The target is an HPt domain-containing protein from Bdellovibrionales.

Target sequence: MSIDKEIVEDFVSESKTLIEELIDLLESIEGDFSRVHELADYGNNVDRIMGGAKNLALMADGDHALHMISDYAALCKAVGYKASQIKNNEGFFDVCVALLLDATETLEVLLQHIHDPAAKLRQTIPEAFIERLRWVSQQFSDEYSMSVGTGQTESKKMAQSEIDDLLKKLGL

Starting nanobody binder, numbered sequentially along its chain: QLQLVESGGGLVQAGGSLRLSCTASGSSSYMGWFRQGPGKEREFVAVISVSTGKTYYVDSVKGRFTISRDNAKNTLYLQMNSLKSEDTAVYYCAAFDLFGFDSLYWGKGTRVTVSS

Computed backbone of the complex, before any changes:
């Protein structure tokens, strides 16, 4: 069963507006560690794209780009949330904001290829970006390991497991 | 927050017809019908755009099922004709928008059984 191209194009058109808002947010906090907690707002806003893609994917075949776009947006959300919790590491914050800017631009590219099969979309993700994402994900794991809070440990482990699972679903 | 109440399910002979209704307590950009047969995931049946009236159907029901909406009553319908045993399922009304977290709402479902 194929989903109607018109409903998908409406989703793409509205998602482009949200992408502009996400980029504006990231640019407004770039270099300003005092605003690190606003990366949770990035996560909340990209969630709107994730939710829309997930709902439309109910109407689509399992190989439709909507499935990958939903998973990719979920990854952007998870990274934003984790990065919002960075403490006493302004350099890592700067790396995360730069990564999220590139990730958001990649999301825009994925939307442009929404009529292509999901496997082809995976090919549009630059390998250099994947390497940066893996490195950032490992830094979250290392920072988590250095945390002394046991209660926070359980929450952070669940968030890191979510990132690892999403990377696996995307073939990364 | 959005409540959806289905009605009209029941037992019907193959080749027969049945009309499902779903009353909504509010509005969304899209409303539709999904169904779940035994041991299966919910599957798309039909969706209508609230603003444009454009309709979308899974191939297996095209020409047999018609989705429609009464804007004044905020009520969604599914006219099911030429029913087959494979149409046996619990039918769910759904409402959703293209954006937003938690924009997907489901009714409780109404059971349709098609006997041979």
């Amino acid at each position: 069963m194929s989903i109607d191209k018109e409903i998908v194009e409406d989703f793409v058109s509205e998602s482009k507006t949200l992408i502009e808002e996400l980029i504006d947010l990231l640019e407004s906090i770039e270099g300003d560690f005092s605003r690190v907690h606003e990366l949770a707002d990035y996560g909340n806003n990209v969630d709107r794209i994730m939710g829309g893609a997930k709902n439309l994917a109910l109407m689509a075949d399992g190989d439709h780009a909507l499935h990958m776009i939903s998973d990719y947006a979920a990854l952007c959300k998870a990274v934003g949330y984790k990065a919002s919790q960075i403490k006493n590491n302004e350099g890592f914050f700067d790396v995360c904001v730069a990564l999220l800017l590139d990730a958001t631009e990649t999301l825009e590219v994925l939307l442009q290829h929404i009529h292509d099969p999901a496997a082809k979309l995976r090919q549009t993700i630059p390998e250099a970006f994947i390497e940066r994402l893996r490195w950032v994900s490992q830094q979250f794991s290392d920072e988590y390991s250095m945390s002394v809070g046991t209660g926070q440990t359980e929450s952070k482990k669940m968030a890191q497991s979510e990132i690892d699972d999403l990377l696996k679903k995307l073939g990364l | 927050q959005l409540q959806l109440v289905e009605s009209g399910g029941g037992l019907v002979q193959a080749g027969g017809s049945l009309r499902l209704s779903c009353t909504a307590s509010g509005s969304s950009s899209y409303m539709g019908w999904f169904r779940q047969g035994p041991g299966k995931e919910r599957e798309f049946v039909a969706v209508i755009s609230v603003s444009t009236g454009k309709t979308y159907y899974v191939d297996s029901v095209k020409g047999r099922f018609t989705i429609s909406r009464d804007n004044a009553k905020n009520t969604l319908y599914l006219q099911m004709n030429s029913l087959k045993s494979e149409d046996t399922a619990v039918y769910y009304c759904a409402a959703f928008d293209l954006f937003g977290f938690d924009s997907l709402y489901w009714g409780k479902g109404t059971r349709v059984t098609v006997s041979s």

Every structure and outcome here is a computed prediction, and none comes from measurement.

Binder Y30 rests against target I7, and binder L98 against target F11 and L56. Hypothetically, would Y30F with L98R make binding worse or better? Worse, by prediction, so the starting design remains the baseline. The variant has no reliable placement on the target. Putting a charge in a nonpolar patch may be costly, but this pair cannot separate the two changes.

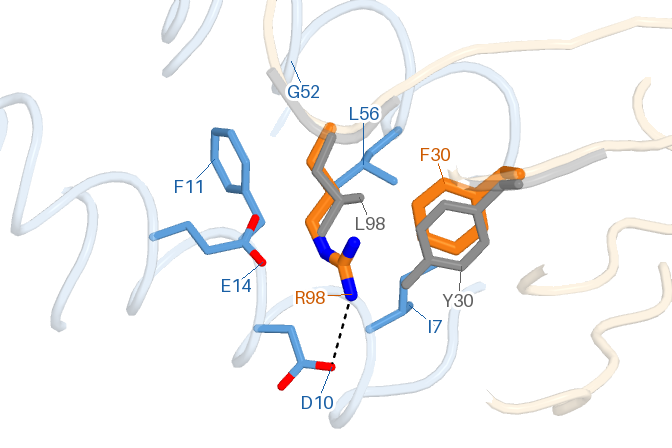
Y30F and L98R near target I7, F11 and L56, with old side chains gray, new ones orange and target residues blue. Each close-up shows one of several predicted models, with close polar atoms joined by dashes; the text goes by what most predictions agree on, which may be fewer bonds.

Binder F101 lies against target D47. Is F101A likely to reinforce the interaction? Yes, it is predicted to, and this variant becomes the baseline. A101 only grazes target D47 and G51, suggesting that a bulky ring is a poor neighbor for this acidic spot.

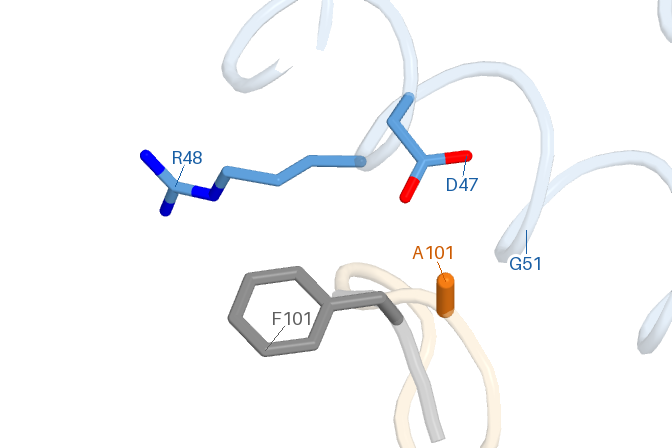
F101A beside target D47, R48 and G51.

Binder V47 touches target M59, while binder Y56 covers target D4 and I7. Does V47I with Y56H reduce affinity? Yes, predicted affinity falls, and both changes are dropped. The new contacts are uncertain. Histidine may cover I7 less well, or isoleucine may crowd M59.

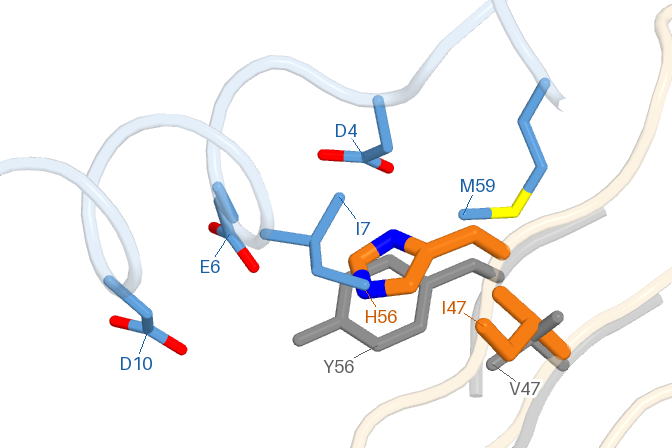
V47I and Y56H with target D4, I7 and M59.

Binder Y30 meets target I7, and binder F96 meets target N55. Is the variant with Y30W and F96R a weaker or stronger partner? Much weaker, the prediction suggests, so the baseline stands. No dependable bound arrangement emerges. Either the larger ring at 30 or the swap of a ring for a charge at 96 could be responsible.

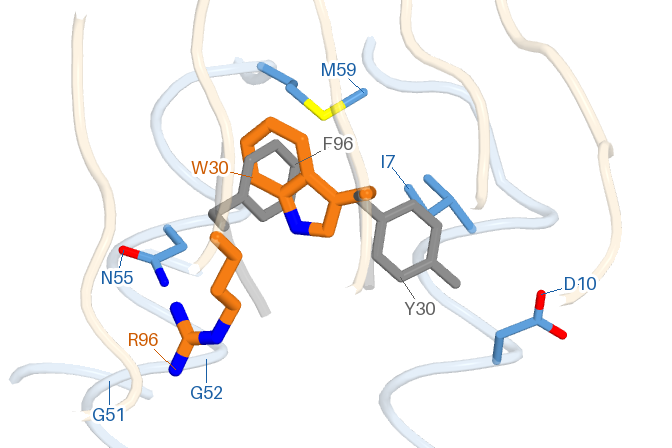
Y30W and F96R laid onto the earlier design's pose, near target I7, N55 and M59.

Binder D97 hydrogen-bonds to target N55 through its backbone. Would the D97E variant bind less well than the baseline? No, it is expected to bind about as well, and D97 stays. E97 keeps the same bond, which plausibly depends little on side-chain length.

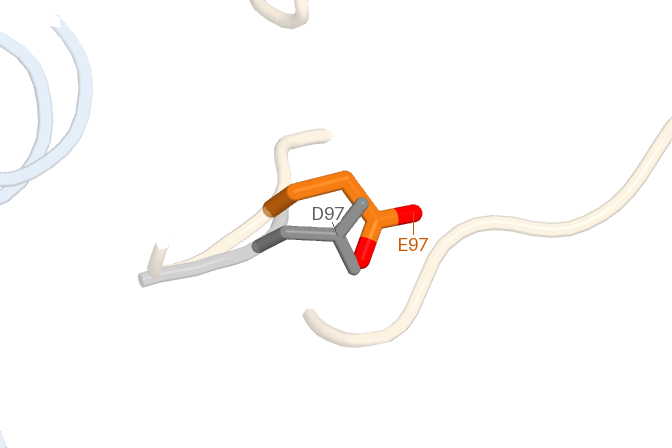
D97E, with no target residue close enough to be drawn.

Binder L104 sits against target L58. Would L104H make binding worse or better? Far worse, as modelled, so leucine is retained. Where this variant would sit is unclear, but a rigid, polar ring may fit poorly against the target's leucine.

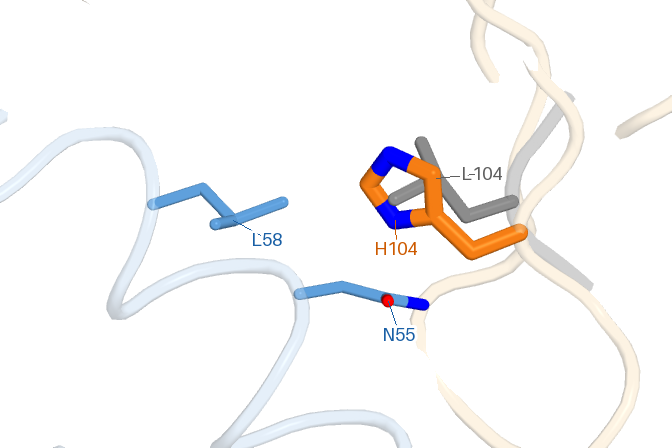
L104H next to target N55 and L58.

Binder S103 forms a hydrogen bond with target N55. Is the interaction likely to be reinforced by S103E? No, it is predicted to be badly undermined, and serine stays. The new contacts cannot be trusted, though glutamate may be too long for the space beside N55.

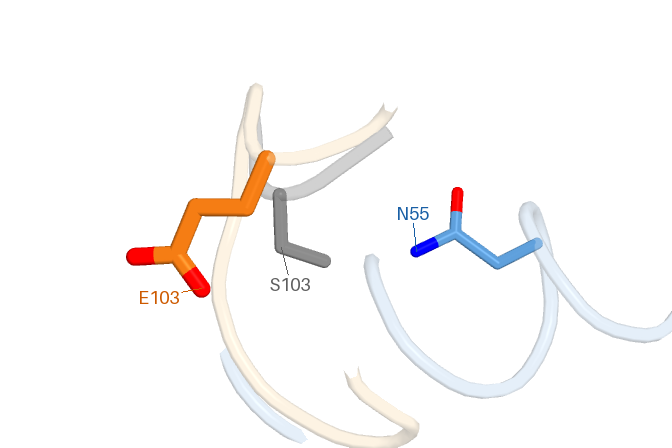
S103E beside target N55.

In the current baseline, binder L98 contacts target L56. Does L98R alone reduce affinity? Yes, computed affinity decreases, and the change is discarded. R98 reaches target D10 and F11 and forms a salt bridge with target E14, while binder F96 gains contact with target M59. These gains apparently fail to repay the lost L56 contact and the cost of partly burying a charge.

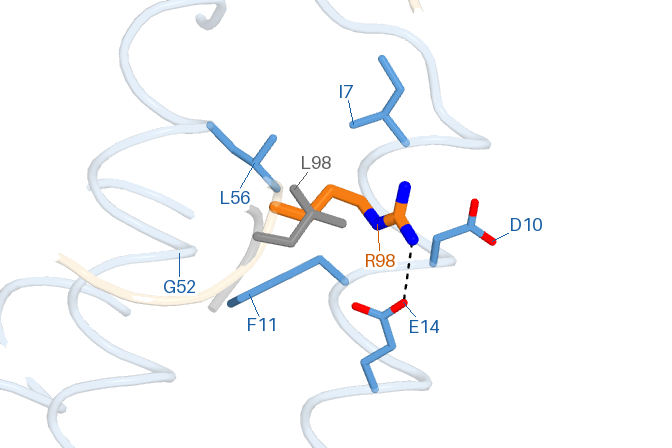
L98R among target D10, F11, E14 and L56.

Binder F99 nestles against target F11, E14 and L18, and binder L104 against target L58. Does F99Q with L104Y give a weaker or stronger partner? A weaker one is predicted, so neither change is kept. The binding geometry is unresolved. Glutamine probably gives up nonpolar packing, and tyrosine may also be awkward beside L58.

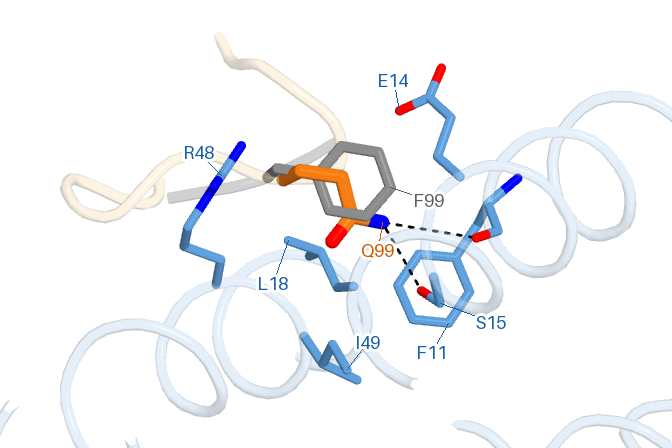
F99Q among target F11, E14 and L18.

Binder A101 lightly brushes target D47 and G51, and binder S103 hydrogen-bonds to target N55. Would the variant with A101V and S103R bind less well than the baseline? Yes, less well by prediction, and it is set aside. No clear fit is found. Both side chains grow, so crowding against the target helix is one possible cause.

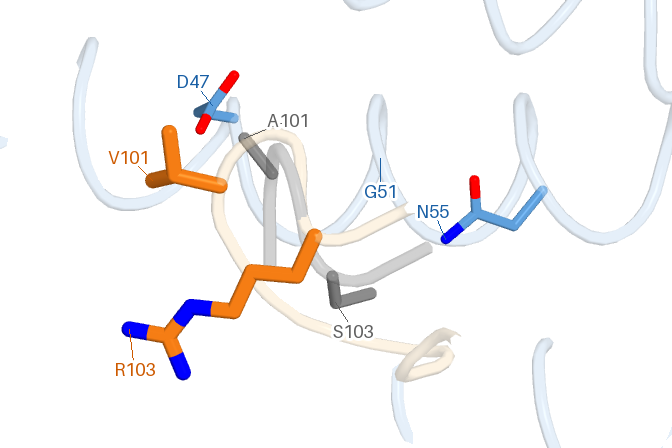
A101V and S103R near target D47, G51 and N55.

Binder D102 has no consistent target contact, while binder L104 touches target L58. Hypothetically, would D102S with L104Q make binding worse or better? Better, as computed, and both enter the baseline. Q104 keeps the L58 contact and hydrogen-bonds to target N55, while S102 skims target M50, G51, K54 and N55. Binder F96 gains contact with target L58, but hydrogen bonds from binder G100 to target R48 and binder S103 to target N55 disappear. Flexible glutamine may suit this partly polar surface, though either change could supply the benefit.

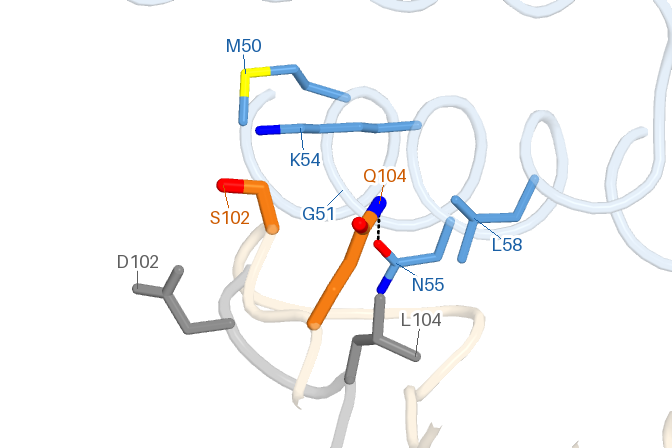
D102S and L104Q with target M50, G51, K54, N55 and L58.

Binder L98 now touches target I7 and L56 and shares a backbone hydrogen bond with target G52. Is L98P likely to reinforce the interaction? No, the prediction is a severe weakening, so the baseline is unchanged. The variant cannot be placed with confidence. Proline lacks a backbone NH and restricts the loop's shape, which may be hard to accommodate with these surrounding residues.

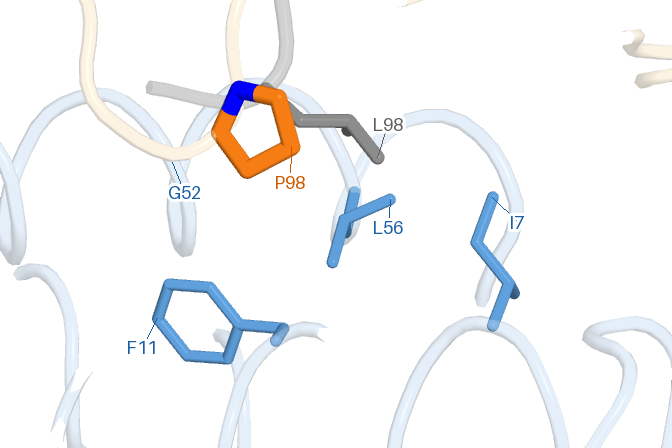
L98P near target I7, G52 and L56.

Binder K54 forms a salt bridge with target E6, and binder S102 just reaches target M50, G51, K54 and N55. Does K54D with S102M reduce affinity? Yes, predicted affinity drops sharply, and both are rejected. Without a trustworthy complex the cause is uncertain: aspartate could repel E6, and methionine could crowd the helix.

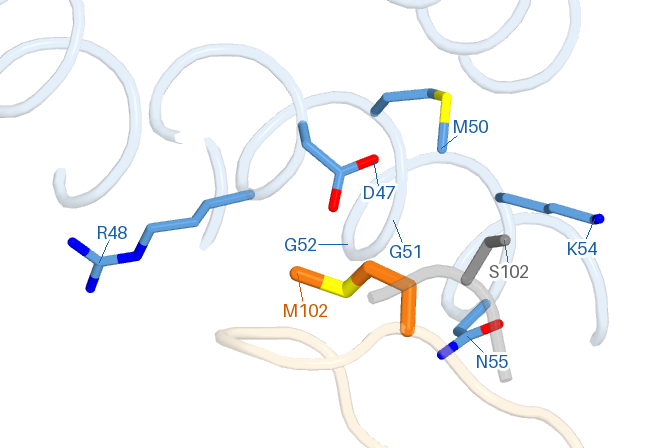
S102M laid onto the earlier design's pose, near target M50, G51, K54 and N55.

Binder Y30 and L98 both contact target I7, and L98 also touches target L56 and bonds to the backbone of target G52. Is the variant with Y30L and L98P a weaker or stronger partner? Much stronger, according to the prediction, and it becomes the baseline. L30 holds I7 and P98 holds L56, without the G52 bond. Binder F96 adds target M59, and binder F99 adds target S15 and I49. Since L98P alone fares badly on the same baseline, Y30L makes the difference when proline is present. Perhaps the smaller leucine lets the stiffened loop settle, although Y30L by itself is untested.

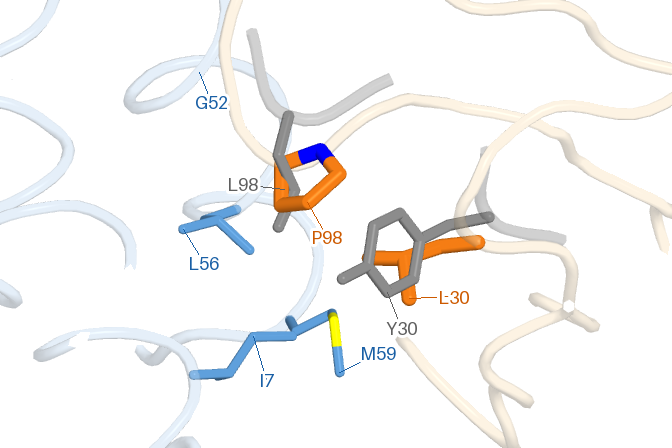
Y30L and L98P with target I7, G52, L56 and M59.

Binder D97 still bonds to target N55 through its backbone. Would the D97E variant bind less well than this baseline? No, it is expected to bind better, and E97 is carried forward. The bond persists, binder F99 gains contact with target R48, and binder F44 loses target M1. The contacts of E97 itself do not explain why a previously neutral change now helps; the neighboring proline may alter how the loop responds.

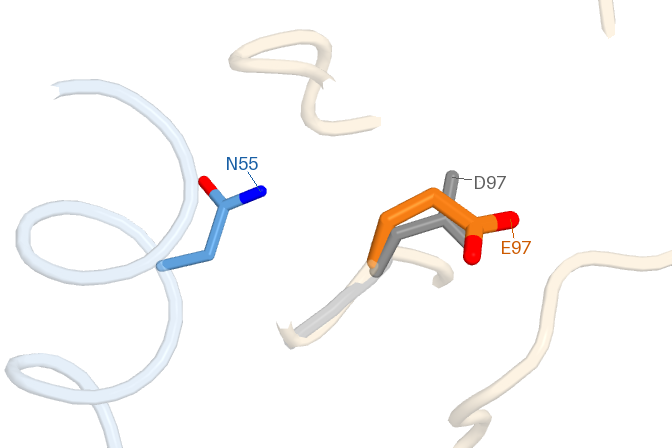
D97E beside target N55.

Binder L30 leans on target I7, and binder V47 on target M59. Would L30Y with V47I make binding worse or better? Far worse, as modelled, so the baseline holds. No convincing bound position emerges. Restoring tyrosine recreates the unfavorable pairing of Y30 with P98, a likely cause, though V47I may contribute.

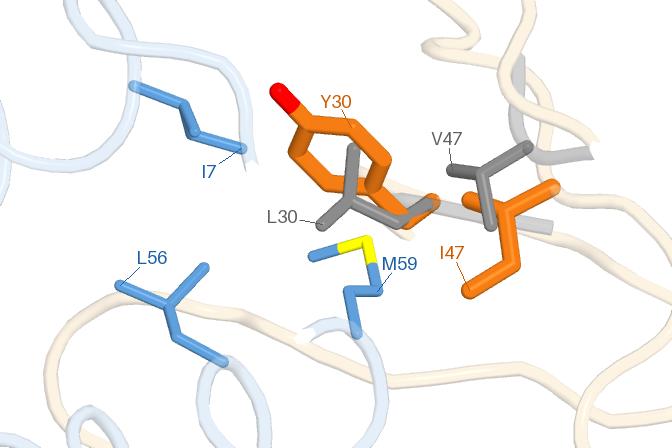
L30Y and V47I near target I7, L56 and M59.

The best design overall carries Y30L, D97E, L98P, F101A, D102S and L104Q. Its interface is modelled with confidence, and it is predicted to bind far better than the start.

Final sequence: QLQLVESGGGLVQAGGSLRLSCTASGSSSLMGWFRQGPGKEREFVAVISVSTGKTYYVDSVKGRFTISRDNAKNTLYLQMNSLKSEDTAVYYCAAFEPFGASSQYWGKGTRVTVSS

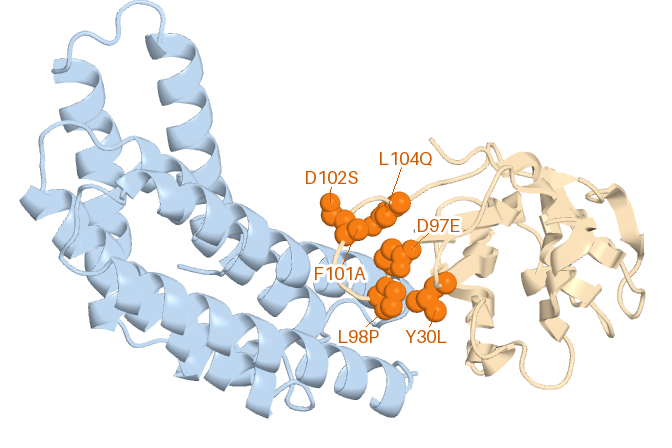
The whole final complex, with the target pale blue, the binder pale orange and side chains that differ from the start as orange spheres.

For this target, the predictions favor nonpolar side chains covering its helices. Binder F99 spreads an aromatic ring across target F11, E14, S15, L18, R48 and I49. Binder L30 and Y56 cover target I7, and binder P98, favored in combination with L30, meets target L56. Binder F34, F44, V47, F96 and W106 gather around target L58 and M59.

The favored polar contacts are a positive binder K54 facing target D4 and E6, a backbone bond from binder G100 to target R48, and hydrogen bonds to target N55 from binder Q104 and the backbones of E97 and A101. Small side chains are preferred at binder positions 101 to 103.

The predictions disfavor binder arginine at 98, glutamate at 103, histidine at 104, and tyrosine at 30 alongside proline at 98. Replacing binder K54, Y56, F96 or F99, or enlarging V47, also looks risky, though that evidence comes only from paired changes.